User: The target is a PAS fold-3 domain-containing protein from Actinomycetes.

Target sequence: MDTTYLHSEHGVGTQPHRIAQPLAGDWSAQLGWFRFYFDDDRWVWSSQVERMHGYKPGTTAPSTLLLLSHVHLDDYQRVAATLYDARRKHHPFSSHHRIIDTRHHTHDVIMVGAPFYGADGTLLGTHGFWLDATPLTQARANNPATRAADKQRAEHRQQRIRAATQC

Starting minibinder: SEEDELFERFAEAFKDYLLERLEKQIEETEDEAERAELEQGKEEIKEQFSDPDMKIAIRNWFDEDGQRDFLANR

A model of the two together, with the target as the first chain:
């Protein structure tokens, strides 16, 4: 239980290596959920998702623009396209990308979403979870230059957020 | 199929990992409202890993990056 490798020291005289056994490191373990309602373009973020972005729980009015403004510049176009396609086509989606929080720290996140339905079968939107998969042994960017660059990219991202559908 | 069986075993192991991490986070959290939200998260994870649409989304991640991130890169 306290190990950071496959449950096994593997290797010697043990189970064969299997692709289905996760080699879970010390990911931050921050897990949060969300919903997105198609009717009124409204996001609902759990407290953990707010914290992943650097907000105090209960103080965020999340929007697609806010979400995208936190996406690392190099991942922006892909994430925007993923969200755009999922909204238009109502299909399951996943994205593994970086976000920059309000304190300018970079997180590796996995966002997984699928259609969700009301009790009468009406398609209401997308629900899913957000996992902060930043390895614990990879400390937040400790390089001051990296922090400044990330801050600059976050500021530029807000200016370019409407470019969600470009190749 | 063999690929489907491998994914199912991965999904089960990944679900167990997430639940274990949530338990640890619950143990470290004193705020009652936040603990309740984390407990709800455990039920959400169990339900989501049984939802066919959600499993499609998880499998898409697994096929793209998850094998690498889980098996080689920590």
């Amino acid at each position: 239980m306290d190990t950071t490798y496959l449950h096994s020291e593997h290797g010697v005289g043990t189970q064969p290596h299997r692709i289905a056994q996760p080699l879970a490191g010390d990911w931050s373990a921050q897990l949060g959920w969300f919903r997105f309602y198609f009717d009124d373009d409204r996001w609902v973020w759990s407290s953990q998702v707010e914290r992943m972005h650097g907000y105090k729980p209960g103080t965020t009015a999340p929007s697609t623009l806010l979400l995208l403004s936190h996406v690392h510049l190099d991942d922006y176009q892909r994430v925007a396209a993923t969200l755009y396609d999922a909204r238009r086509k109502h299909h399951p989606f996943s994205s593994h990308h970086r976000i920059i929080d309000t304190r300018h720290h970079t997180h590796d996140v996995i966002m997984v979403g699928a259609p969700f339905y009301g009790a009468d079968g009406t398609l209401l939107g997308t629900h899913g979870f957000w996992l902060d998969a930043t390895p614990l042994t990879q400390a937040r960017a400790n390089n001051p230059a990296t922090r400044a660059a990330d801050k600059q990219r976050a500021e530029h991202r807000q200016q370019r957020i409407r470019a969600a559908t470009q190749c | 199929s063999e690929e489907d069986e491998l994914f199912e075993r991965f999904a089960e192991a990944f679900k167990d990992y997430l639940l274990e991490r949530l338990e640890k986070q619950i143990e470290e959290t004193e705020d009652e409202a936040e603990r309740a939200e984390l407990e709800q998260g455990k039920e959400e994870i169990k339900e989501q890993f049984s939802d066919p649409d959600m499993k499609i989304a998880i499998r898409n991640w697994f096929d793209e990056d998850g094998q690498r991130d889980f098996l080689a890169n920590r």

The structures are computed rather than measured, as is every verdict on whether a change strengthens, weakens or maintains binding.

The first variant is D65->N, in the binder's helix 3, where the aspartate only grazes target H96. What happens?

Model: Predicted binding is essentially unchanged, so the starting design remains the parent. N65 finds no steady partner, and the binder shifts, bringing its I45 against target F129. So faint a contact probably leaves little to lose.

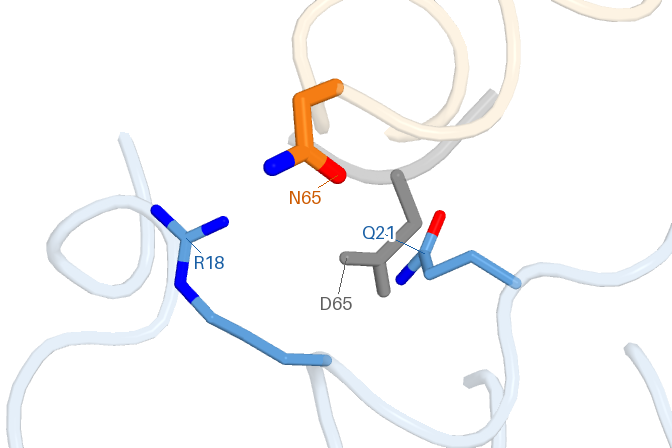
D65->N near target R18 and Q21, with the old binder overlaid on the new pose; the old side chain is gray, the new one orange and target residues blue. Here and below, any dashes link polar atoms that lie close in one sampled model; the discussion ignores those that don't recur across predictions.

User: What about R9->E with L38->F? Binder R9, in helix 1, has no steady contact, and L38, in helix 2, brushes target W33 and Q48.

Model: Predicted affinity holds about level, and neither is kept. E9 also lacks a partner, while F38 rests against target Q48 in a shifted pose. A polar neighbor may offer the larger ring little reward.

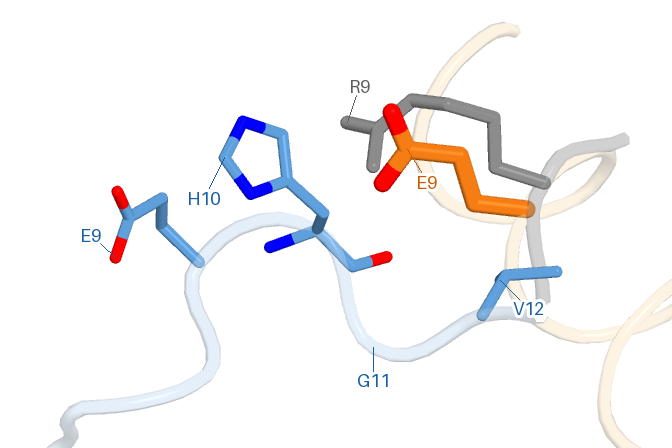
R9->E with target E9, H10, G11 and V12, the old binder overlaid on the new pose.

User: Next come E28->A and Q48->W. Binder E28, in helix 1, makes no lasting contact, and binder Q48, in helix 2, just reaches target G128 and F129.

Model: Predicted binding is improved, and this variant becomes the parent. The pose adjusts, and W48 lies against target W33, G128 and F129, while A28 stays clear. Glycine's lack of a side chain plausibly leaves room for an indole between the aromatic residues. That makes W48 the likelier cause, though the two substitutions are not separated.

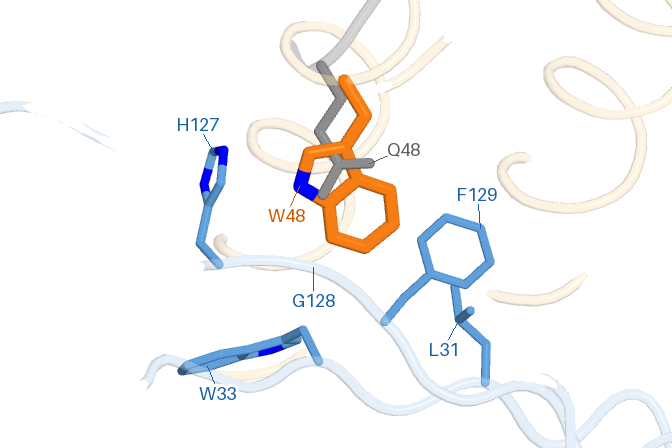
Q48->W among target L31, W33, H127, G128 and F129.

User: And E64->A in helix 3 with D69->K in helix 4? Neither binder residue holds a steady contact in this parent.

Model: There is no real change in predicted binding, and the parent stays. The binder shifts and K69 leans on target W27, while A64 has no partner. Neither acid appears essential.

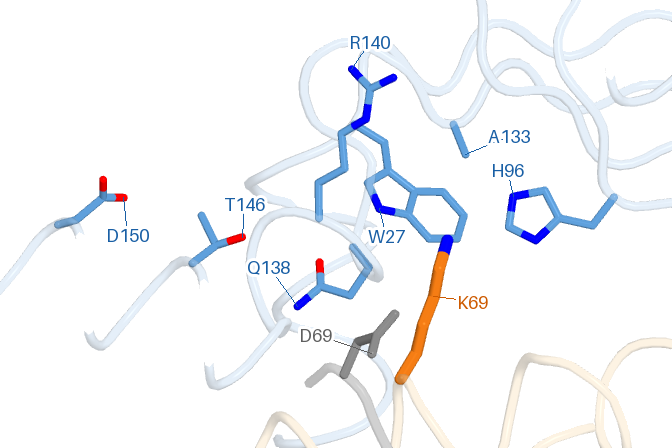
D69->K with nearby target residues including W27 and H96.

User: How does R9->E do alone? Here the binder's arginine skims target R18 and I19.

Model: Predicted affinity stays about the same, so it is not adopted. The pose moves and E9 has no steady contact. An acid might seem a better neighbor for target R18, but no salt bridge forms.

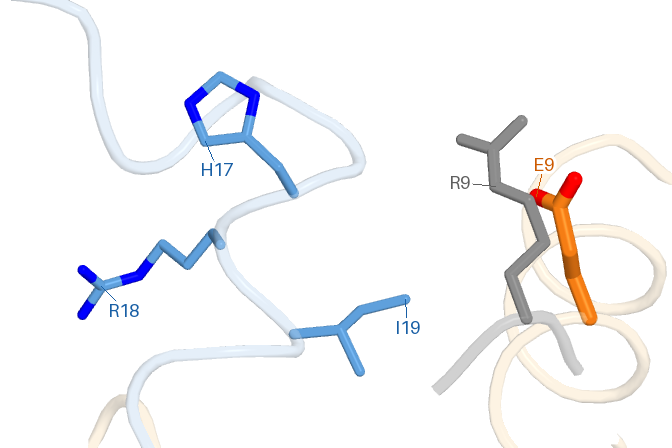
R9->E beside target H17, R18 and I19.

User: What of L6->F, where the binder's helix 1 leucine sits against target R18?

Model: It leaves predicted binding practically unchanged and is set aside. F6 has no stable partner. In the shifted pose, binder L71 gains target I19, while binder A57 loses its backbone hydrogen bond to target S94. The leucine's contact seems dispensable.

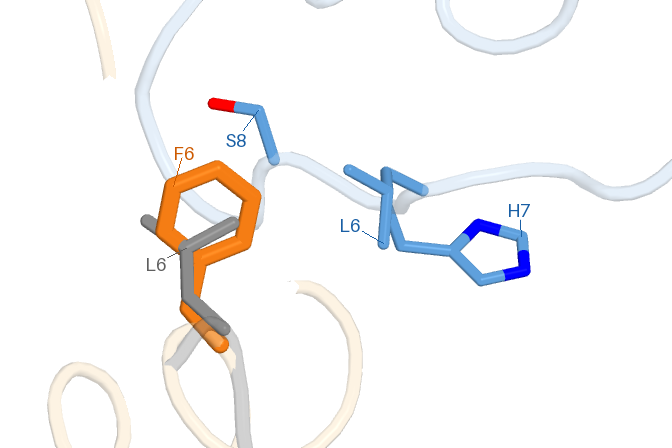
L6->F with target L6, H7 and S8, the old binder overlaid on the new pose.

User: Consider F14->Y with E64->Y. Binder F14, in helix 1, nestles against target L23, F129 and L131, and E64 has no steady partner.

Model: Predicted affinity falls sharply, and both are discarded. The complex cannot be modelled with confidence, so no new contacts can be described. Burying a hydroxyl among nonpolar side chains could be costly, but Y64 may also be responsible.

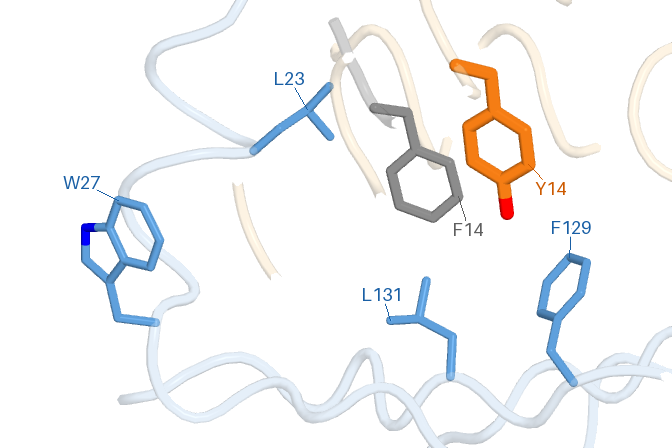
F14->Y with target L23, W27, F129 and L131.

User: Now D65->N is paired with R74->K. In this parent binder D65 hydrogen-bonds to target H96, and R74, at the binder's tail, has no lasting contact.

Model: Predicted binding is reduced, so the parent stands. Neither new residue engages the target, and binder A57 shifts, losing target F93 and its backbone bond to S94. D65->N may matter more now that there is a hydrogen bond to lose, although K74 cannot be ruled out.

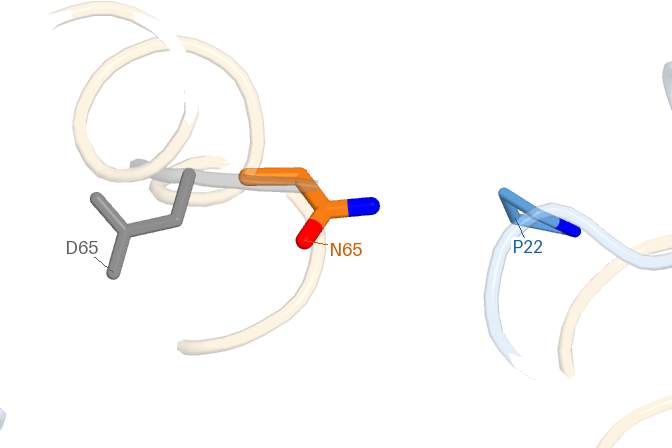
D65->N with target P22, the old binder overlaid on the new pose.

User: What follows from L22->W and M54->V? Binder L22, in helix 1, meets target L31, and M54, in helix 3, lies against target A114 and H127.

Model: A large drop in predicted affinity rules the pair out. Both new residues keep the same partners, so their contacts do not explain it. The pose shifts, with gains for binder E37 and E47 and losses for R21 and A57. Tryptophan may be too bulky, or branched valine a poor fit for the helix.

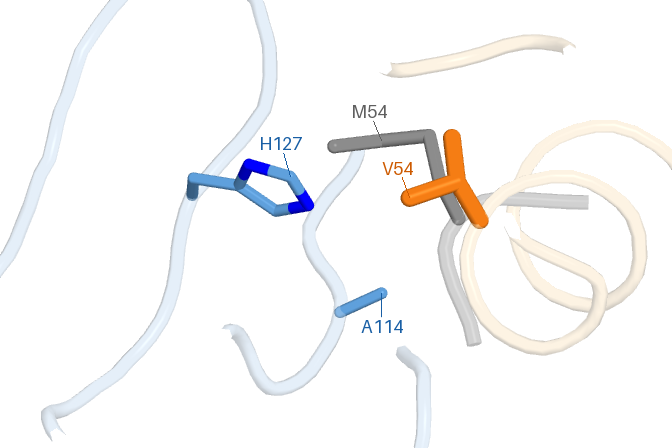
M54->V beside target A114 and H127, the old binder overlaid on the new pose.

User: And L18->M, at another helix 1 leucine of the binder that touches target L31?

Model: Predicted affinity rises, making this the new parent. M18 still touches target L31, but the binder resettles. Its E37 gains target S47, E44 meets target W33, and E47 forms a salt bridge with target R35. Binder R21, L22 and E34 lose their contacts with target A29, L31 and R51, respectively. Flexible, unbranched methionine may let helix 2 seat more favorably.

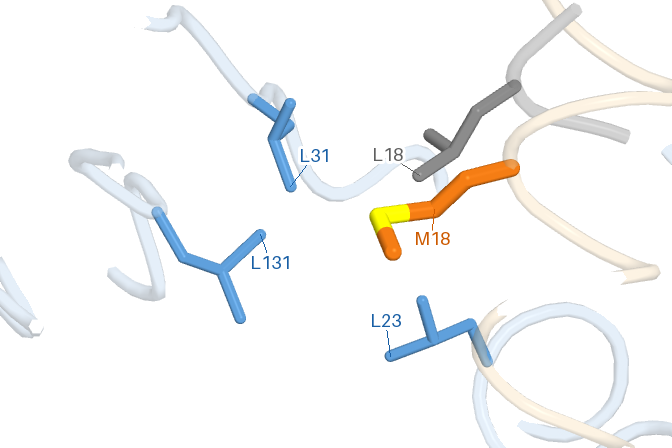
L18->M among target L23, L31 and L131.

User: How about A13->S with E44->K? Binder A13, in helix 1, touches target I19. E44, in helix 2, lies along target W33 and forms a salt bridge with R35.

Model: Predicted binding is reduced, and neither carries forward. S13 loses its contact. K44 keeps target W33 but puts a positive charge near R35, and binder E47 loses its own bridge as the pose moves. Repulsion is a likely cause, though the more polar serine may contribute.

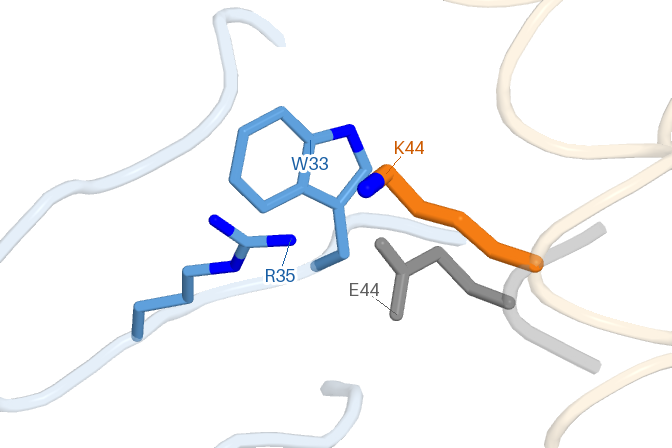
E44->K beside target W33 and R35.

User: What does I56->A do? This helix 3 isoleucine of the binder rests on target P92.

Model: Predicted affinity falls steeply, so I56 is retained. Alanine hardly reaches the proline, and in the altered pose binder E37 loses target S47, while Q40 and E44 lose target W33. Nonpolar bulk against the proline ring seems to steady the wider interface.

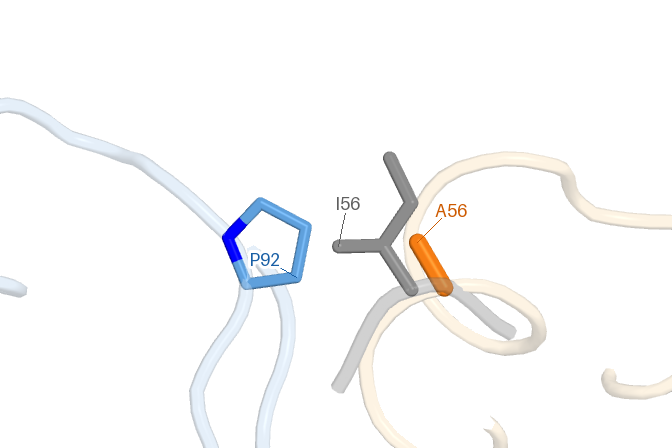
I56->A beside target P92.

User: Next is E47->F, in the binder's helix 2, where the glutamate forms a salt bridge with target R35.

Model: Predicted binding is greatly reduced, and the parent stays. F47 contacts target H127 but cannot make the bridge. The pose shifts, binder M54 loses target V112 and G128, and binder D65 loses its hydrogen bond to target H96. The aromatic contact apparently cannot replace the charge pair.

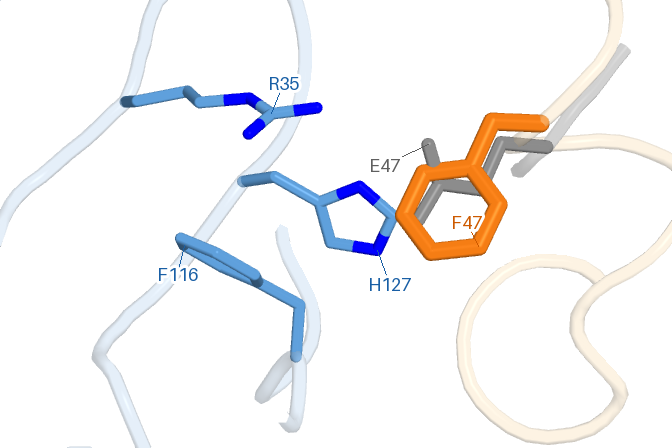
E47->F with target R35, F116 and H127.

User: What about R9->E on this parent, where the binder's arginine lies against target I19?

Model: Predicted binding is effectively unchanged, and R9 remains. E9 touches the same isoleucine, probably through the carbon stretch both side chains share. Charge seems to matter little here.

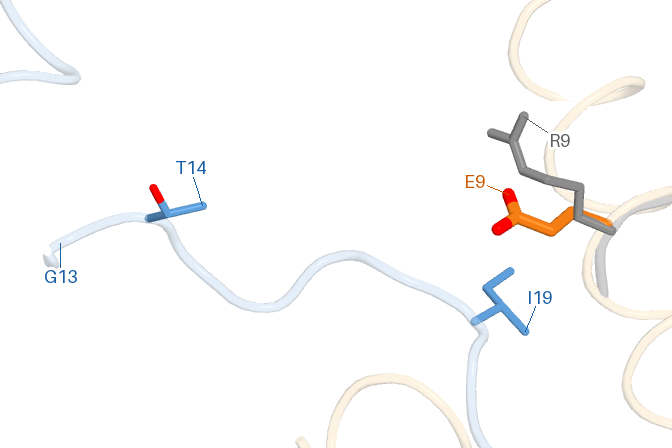
R9->E with target G13, T14 and I19.

User: Suppose E44->D and E47->D come together. Both binder glutamates pair with target R35, and E44 also touches target W33.

Model: Predicted affinity drops heavily, so both glutamates stay. D44 only grazes target W33, D47 has no steady partner, and both bridges disappear as the pose shifts. Aspartate keeps the charge but is one carbon shorter, which suggests that reach matters at one or both positions.

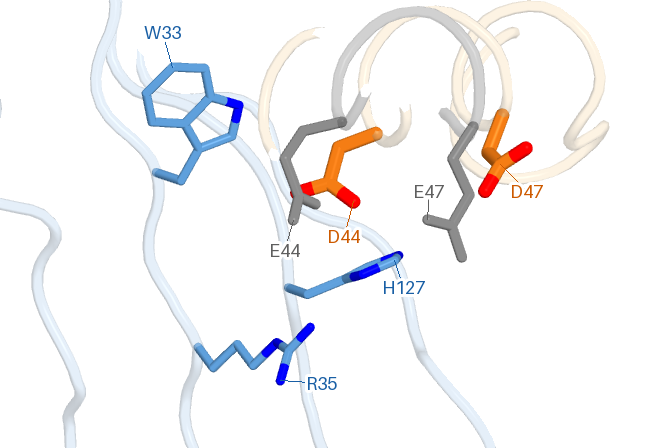
E44->D and E47->D with target W33, R35 and H127.

User: How do D53->E and N60->L fare, both in the binder's helix 3? D53 touches target P92 and P115, while N60 brushes target S94.

Model: Predicted binding is improved, and the variant takes over as parent. E53 keeps target P115 and hydrogen-bonds to Y117, and L60 settles against target F93. With the shift, binder Y17 loses target L23. The longer acid plausibly reaches the tyrosine hydroxyl, and leucine suits an aromatic neighbor, but neither substitution can be credited alone.

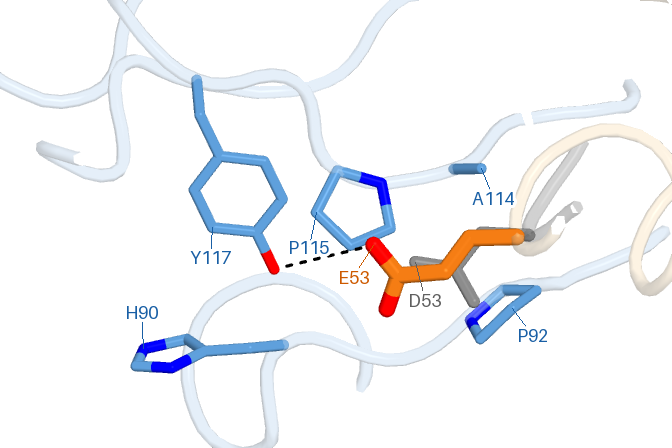
D53->E with target H90, P92, A114, P115 and Y117.

User: And Q40->E with D69->E? Binder Q40, in helix 2, lies against target W33, and D69 makes glancing contact with target L23.

Model: Predicted affinity falls a long way, and both are dropped. E40 loses the tryptophan, while E69 reaches target H96 but comes close to the like-charged target D108. Binder M18 also shifts off target W27 and S28, and binder R21 loses its bridge to target D26. The lost packing, the repulsion or both could be responsible.

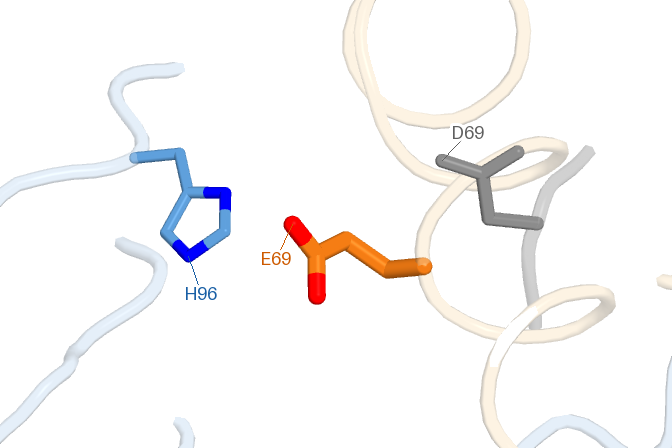
D69->E beside target H96, the old binder overlaid on the new pose.

User: Which design is best overall?

Model: It is the one carrying L18->M, E28->A, Q48->W, D53->E and N60->L. Its predicted binding is greatly improved over the start, and its interface is modelled with confidence.

Final sequence: SEEDELFERFAEAFKDYMLERLEKQIEATEDEAERAELEQGKEEIKEWFSDPEMKIAIRLWFDEDGQRDFLANR

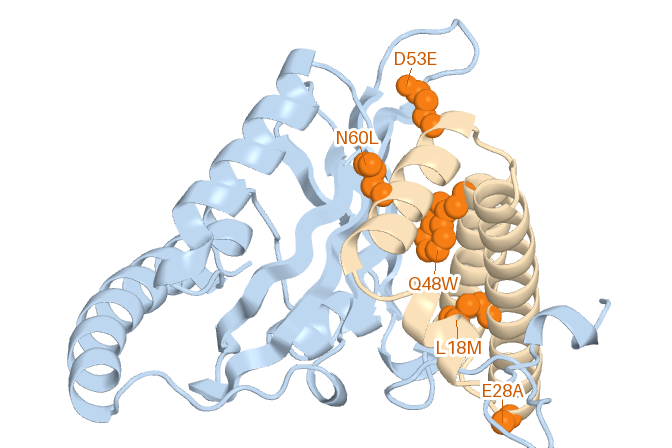
The final complex, with the target pale blue, the binder pale orange and side chains that differ from the start as orange spheres.

User: What does this target want from a binder?

Model: The predictions favor large nonpolar side chains over the target's strands and neighboring W27. Binder F14 and M18 cover target W27 and L31, and W48 meets target L31, W33, G128 and F129. Binder M54 and W61 extend this cover around target V112 and F129, while I56 holds target P92 and L60 meets F93.

Around that core, they favor polar side chains with enough reach: glutamates at binder 44 and 47 for target R35, and at 53 for target Y117. Binder Q40 against target W33 and D65 bonded to target H96 also look worth keeping. Binder positions 6 and 9 tolerate the substitutions tried.

The clearest things to avoid are shrinking binder 56 to alanine and trading E47 for phenylalanine. Paired substitutions also argue, less certainly, against tyrosine at binder 14, tryptophan at 22 with valine at 54, shorter acids at 44 and 47, a positive charge beside target R35, and an acid reaching toward target D108.